Client: The target is the ATP-dependent Clp protease adapter protein ClpS from Rhizobiaceae: MSDDTTTTPKTVTKPKLDRPKLYKVILLNDDYTPRDFVIMVLKIVFRMSEETGYRMMLTAHKMGSCVLLVCARDIAETKAKEATDLAKDAGFPMMLTTEPEN

The starting minibinder is: NIEKILGVDRSSFSPEVQKAIDELVELAKRKGLPEKFYRRLKPLLQFKKPPASDEERDEILEKRLRFAKIFLLLQ

Predicted structure:
Amino acid sequence: MSDDTTTTPKTVTKPKLDRPKLYKVILLNDDYTPRDFVIMVLKIVFRMSEETGYRMMLTAHKMGSCVLLVCARDIAETKAKEATDLAKDAGFPMMLTTEPEN
Amino acid sequence: NIEKILGVDRSSFSPEVQKAIDELVELAKRKGLPEKFYRRLKPLLQFKKPPASDEERDEILEKRLRFAKIFLLLQ
């Protein structure tokens, strides 16, 4: 009874779940970039509301940095560069960086 | 009156910068934005450290004004 032998070899040893490494996108504090410019960048690049961008900026001011997003490495690096380049083009020292979440 | 809100004498800027300012103001008027919103743009037209030249100033201002226009379009 029940010798339904679906012998499929599911061929595969199931690999260990190999989740992609996630990376933090981090806003670094600086005392020179205008607050409204920081909020504008966070809204444009990260699609944040103005309220959220303000809170992220205040966190960076208070703690020295703020994690904005945790995502795949290529997305994290792209967004950090986009935001940092917008600031560089505008002549402001605002900087974003990435690091592994771990 | 716009120059007072923005705190700059725009007559010394390049024609390209003056046009960008006009376009930004026109967009803000069309969207009905209040005076306090213009005050948020004011730091973008100011320099805490003077640029090395009028040419550098105008290049930076064009980029800032283009950025501000994108921001207004998202309002």

Consultant: Every structure and binding outcome here is computed rather than measured.

Client: Binder loop residue K48 grazes target D31 and Y32. If built, would K48->E be expected to bind better than the starting baseline?

Consultant: Probably not; it falls far short. The glutamate only brushes Y32, and its negative charge may be unwelcome near D31.

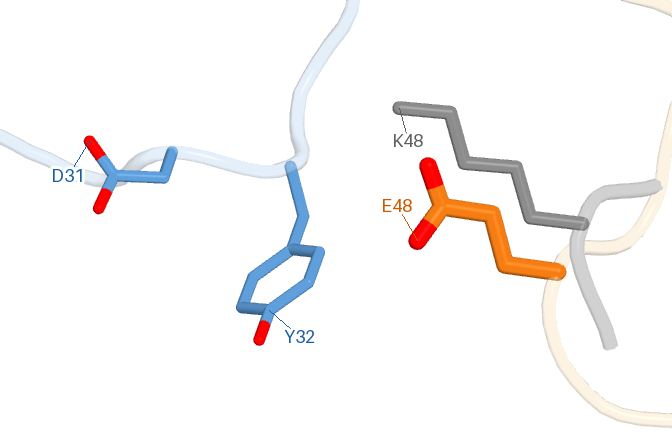
K48->E beside target D31 and Y32, with the old side chain gray, the new one orange and target residues blue. Dashes in these pictures mark polar contacts in a single prediction; the description keeps to bonds found in a majority of the models.

Client: F67, in binder helix 4, rests against target F37, M40, V41, I44 and L86. Does F67->H compromise predicted binding?

Consultant: Yes, severely, and no reliable binding arrangement emerges. Histidine is probably too polar for this hydrophobic patch.

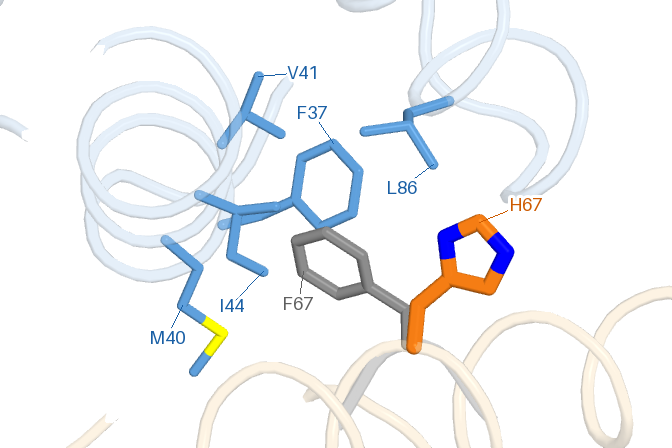
F67->H overlaid on the earlier pose, with target F37, M40, V41, I44 and L86.

Client: Binder loop residue R10 makes no lasting target contact. Does R10->I outperform the baseline in the predictions?

Consultant: Yes, and it becomes the baseline. Isoleucine also stays clear of the target, so contacts don't explain the gain.

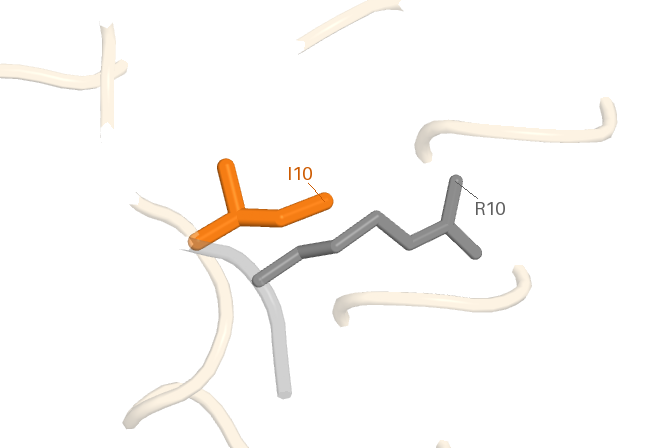
R10->I, with no target residue close enough to show.

Client: R40, in binder helix 3, lies against target D36 and forms salt bridges with it and E50. Is R40->A predicted to be neutral?

Consultant: No, it's detrimental. Alanine still touches D36, but both bridges disappear, as do binder I60's and I70's contacts. Binder K36 pairs with E50 instead, apparently too little compensation for the long, charged side chain.

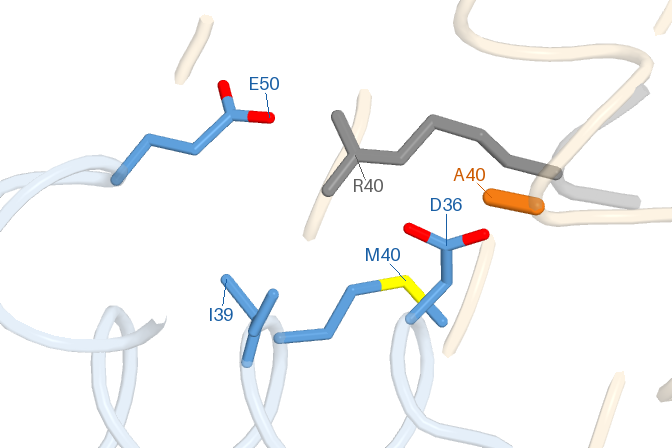
R40->A with target D36, I39, M40 and E50.

Client: I60, in binder helix 4, touches target A90. Would I60->V be expected to beat the baseline?

Consultant: Probably not; they'd be even, so I60 stays. Valine still reaches A90, suggesting the extra carbon adds little.

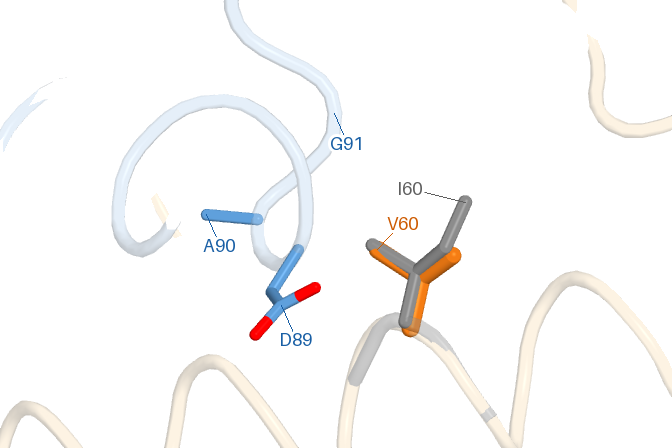
I60->V with target D89, A90 and G91.

Client: K63, on the same binder helix, leans on target D89. Does K63->E weaken modelled binding?

Consultant: Yes, greatly, leaving the binder's placement uncertain. Glutamate and D89 are both negative and likely repel each other.

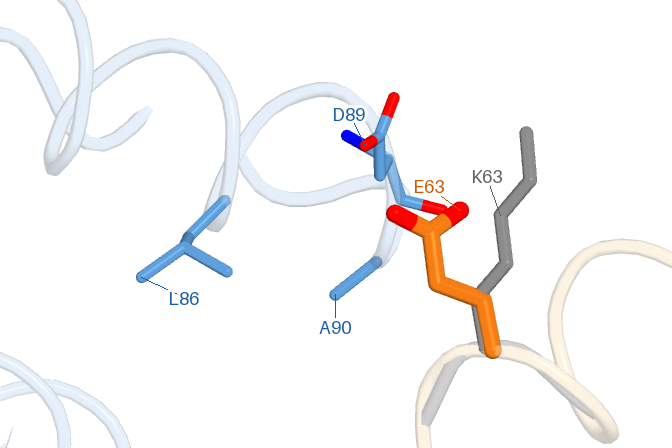
K63->E overlaid on the earlier pose, with target L86, D89 and A90.

Client: The binder's terminal Q75 skims target K43 and E50. Is Q75->W predicted to outperform the baseline?

Consultant: No, it underperforms badly. Tryptophan finds no stable contact, though binder R40 gains target M40. A bulky ring may suit this charged edge poorly, but the contacts hardly explain so large a drop.

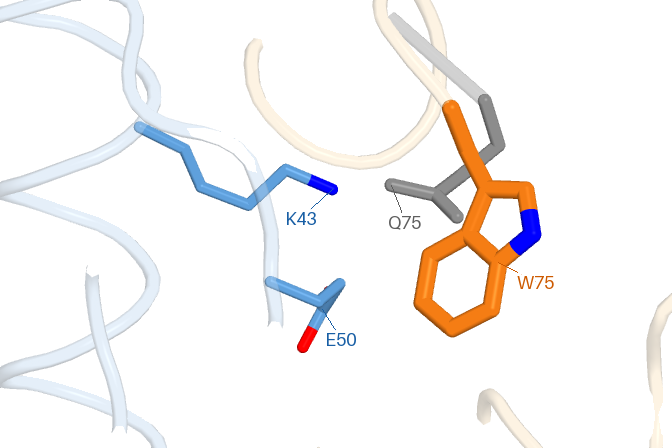
Q75->W with target K43 and E50.

Client: Back to binder F67, on the target's hydrophobic patch. Is F67->V neutral for predicted binding?

Consultant: No, it's strongly beneficial and joins the baseline. Valine touches only F37 and M40, while binder A68 now reaches M40 too. A smaller, still nonpolar side chain may let the helix settle closer.

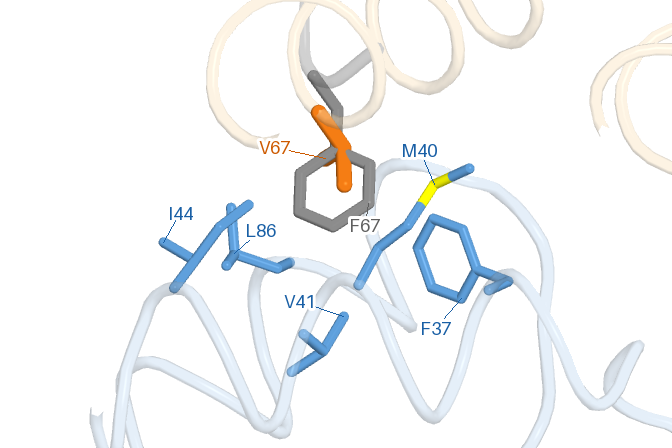
F67->V with target F37, M40, V41, I44 and L86.

Client: R30, in binder helix 2, has no persistent target contact. Would R30->K be expected to bind better?

Consultant: Probably not; it ties, and the baseline stands. Lysine keeps the charge and likewise stays off the interface.

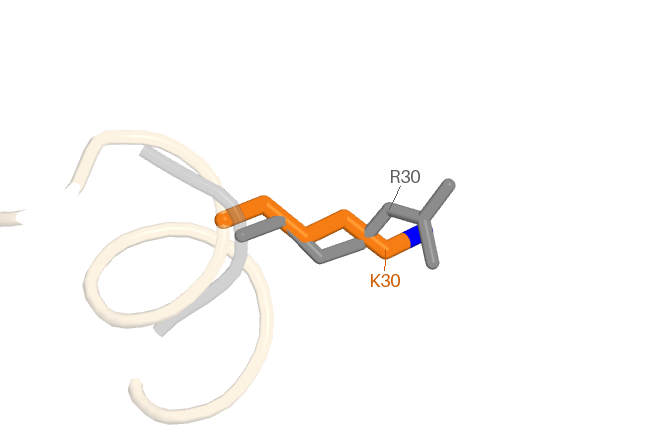
R30->K, with no target residue near enough to draw.

Client: E56, in binder helix 4, also lacks a regular target partner. Does E56->A hurt predicted binding?

Consultant: No, it matches the baseline and isn't kept. Alanine makes no contact either, so that charge seems dispensable.

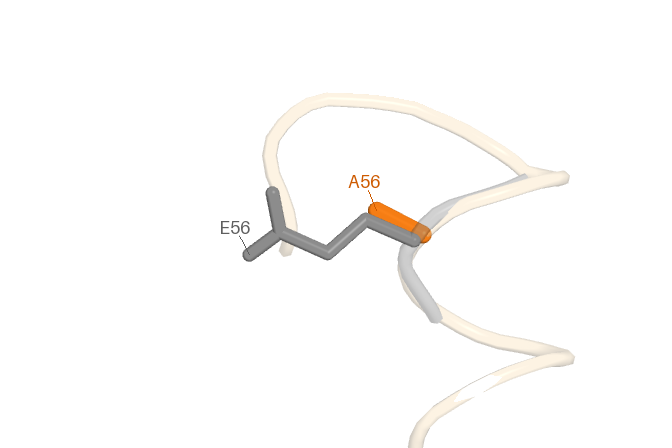
E56->A, with no target residue in drawing range.

Client: Binder A68 touches target M40, F71 in helix 4 meets M40, K43 and E50, and Q75 skims the latter two. Does A68->F + F71->W + Q75->D come out ahead in the predictions?

Consultant: No, it underperforms. F68 keeps M40, W71 covers M40, K43 and I44, and D75 forms a salt bridge with K43, but binder V67 loses M40. Two larger rings may crowd that methionine, though no replacement can be blamed individually.

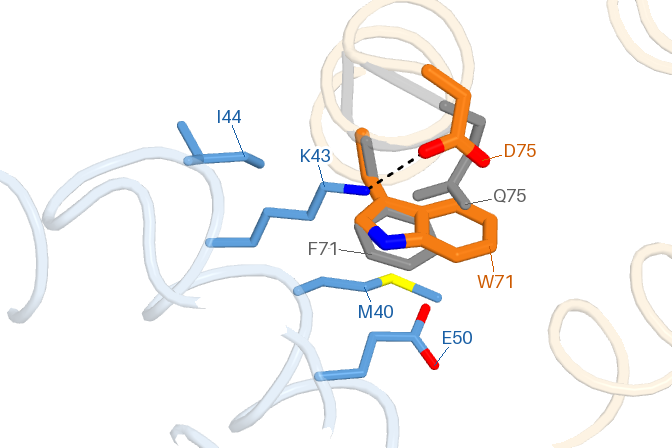
F71->W and Q75->D with target M40, K43, I44 and E50.

Client: P43, in binder helix 3, sits against target P34, while binder F71 and Q75 adjoin target K43 and E50. Is P43->I + F71->R + Q75->R predicted to be neutral?

Consultant: No, it's highly detrimental, with no dependable docking. The arginines might repel K43, and losing proline could reshape helix 3; these effects can't be separated.

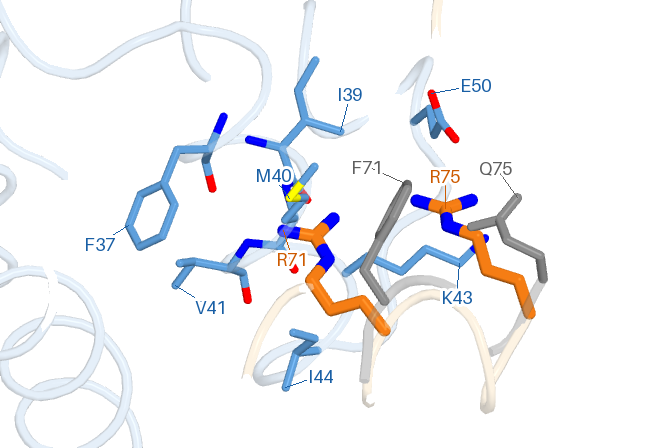
F71->R and Q75->R overlaid on the earlier pose, with target residues including M40, K43, I44 and E50.

Client: Binder R40 bridges target D36 and E50, K63 touches D89, and V67 meets F37 and M40. Would R40->M + K63->R + V67->I be expected to beat the baseline?

Consultant: Probably not; they'd be level, so nothing carries forward. The new methionine lies against target D36 and M40, R63 hydrogen-bonds to D89's backbone, and I67 touches F37 and L86. Binder K36 pairs with E50, F71 gains I44, and I60 loses A90. The new contacts may offset the lost bridges.

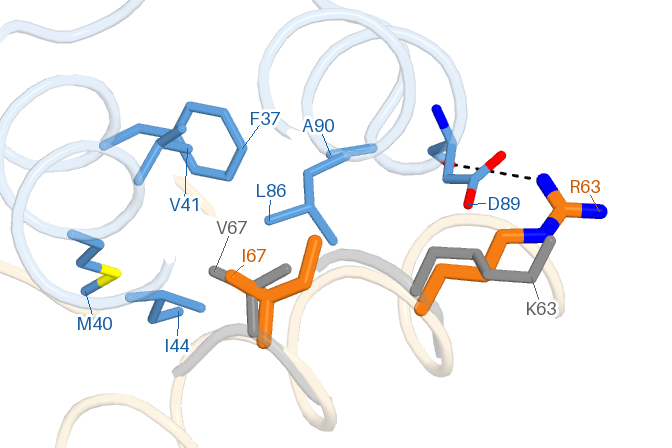
V67->I and K63->R with target residues including F37, M40, L86 and D89.

Client: Binder loop residues D9 and L33 have no lasting target contacts, and F71 meets target M40, K43 and E50. Does D9->N + L33->I + F71->Y compromise predicted binding?

Consultant: No, it's an improvement, and all three enter the baseline. N9 and I33 remain off the interface, while Y71 adds I44 and hydrogen-bonds to E50. Binder R40 gains I39 and M40, and L44 gains D36, while P43 and I60 loosen their contacts. The fit seems to shift, but no single replacement can take the credit.

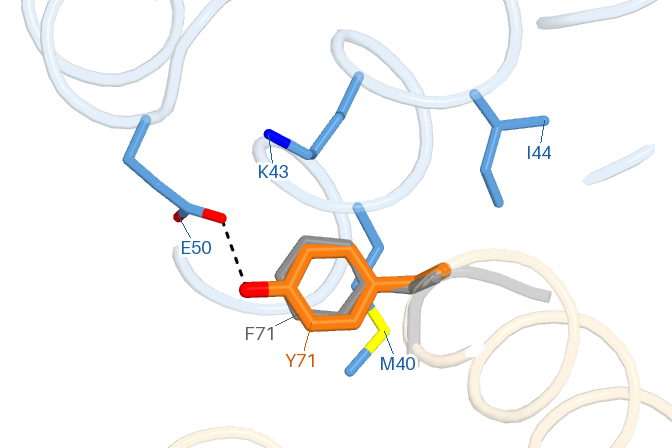
F71->Y with target M40, K43, I44 and E50.

Client: L44, in binder helix 3, nestles against target D36, F37 and M40. Does L44->K do better in the predictions?

Consultant: No, it does far worse and yields no trustworthy complex. Burying a charge against F37 and M40 probably costs more than pairing with D36 could repay.

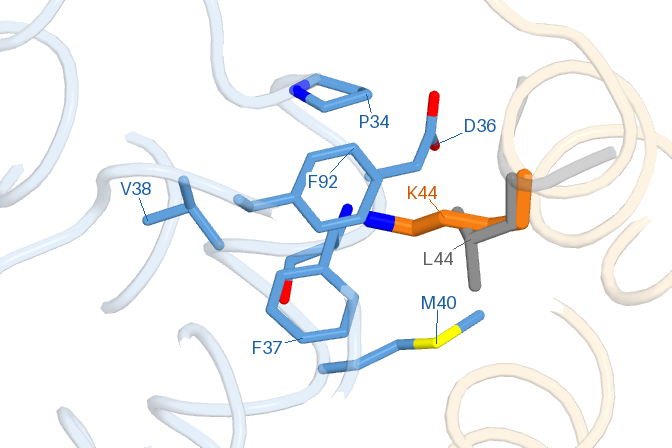
L44->K overlaid on the earlier pose, with target residues including D36, F37, M40 and F92.

Client: K36, in binder helix 3, has no steady partner, I60 grazes target A90, and Y71 spans M40, K43, I44 and E50. Is K36->H + I60->V + Y71->V neutral for modelled binding?

Consultant: No, it's detrimental. H36 has no partner either, V60 touches A90, and V71 keeps all but E50. Among other shifts, binder R40 leaves I39 and nears the like-charged target K43. Since I60->V alone was neutral earlier, suspicion falls on the lost ring or K36->H.

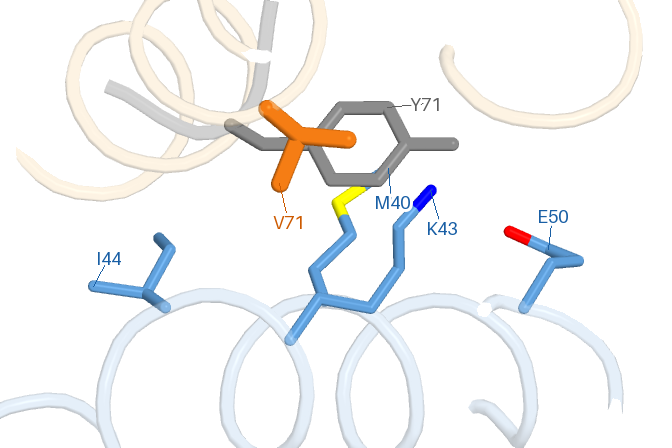
Y71->V with target M40, K43, I44 and E50.

Client: Binder Y71 hydrogen-bonds to target E50. Would Y71->F alone be expected to beat the baseline?

Consultant: Probably not; they'd be even, so tyrosine stays. Phenylalanine keeps M40, K43 and E50 but loses I44 and the hydrogen bond. Binder P43, I60 and Q75 gain contacts while R40 and L44 shed some. The hydroxyl looks dispensable, so the earlier gain may owe something to D9->N or L33->I.

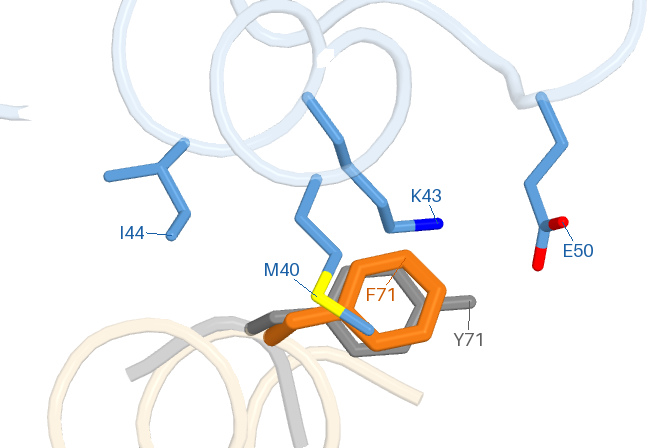
Y71->F with target M40, K43, I44 and E50.

Client: Which design is best overall?

Consultant: It carries D9->N + R10->I + L33->I + F67->V + F71->Y and is predicted to bind far better than the start: NIEKILGVNISSFSPEVQKAIDELVELAKRKGIPEKFYRRLKPLLQFKKPPASDEERDEILEKRLRVAKIYLLLQ

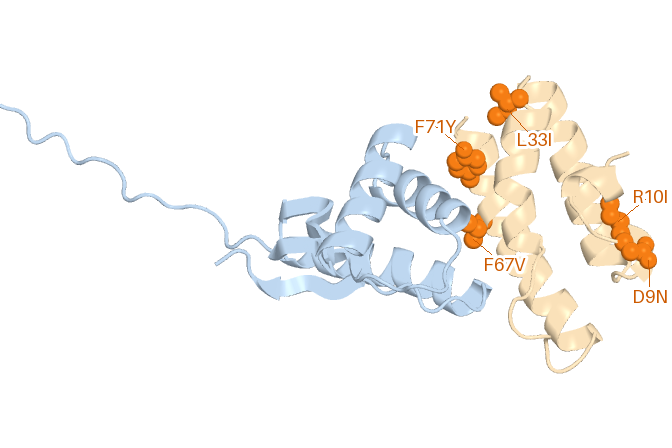
The final complex, with the target pale blue, the binder pale orange and side chains that differ from the start as orange spheres.

Client: What does this target want from a binder?

Consultant: The predictions favor nonpolar side chains from binder helices 3 and 4 over target F37, M40 and I44: leucine at 44 and compact valine at 67, supported by A68, I70 and L74. Tyrosine and phenylalanine serve about equally at 71.

Around that patch, they favor a long side chain at binder 40, with arginine bridging target D36 and E50, and a positive residue at 63 beside D89. Binder R64, never varied, hydrogen-bonds to the backbone of target A90 and touches F92.

They disfavor lysine at binder 44, histidine at 67, glutamate at 48 or 63, alanine at 40 and tryptophan at 75. Changes off the interface can also help, for reasons the contacts don't reveal.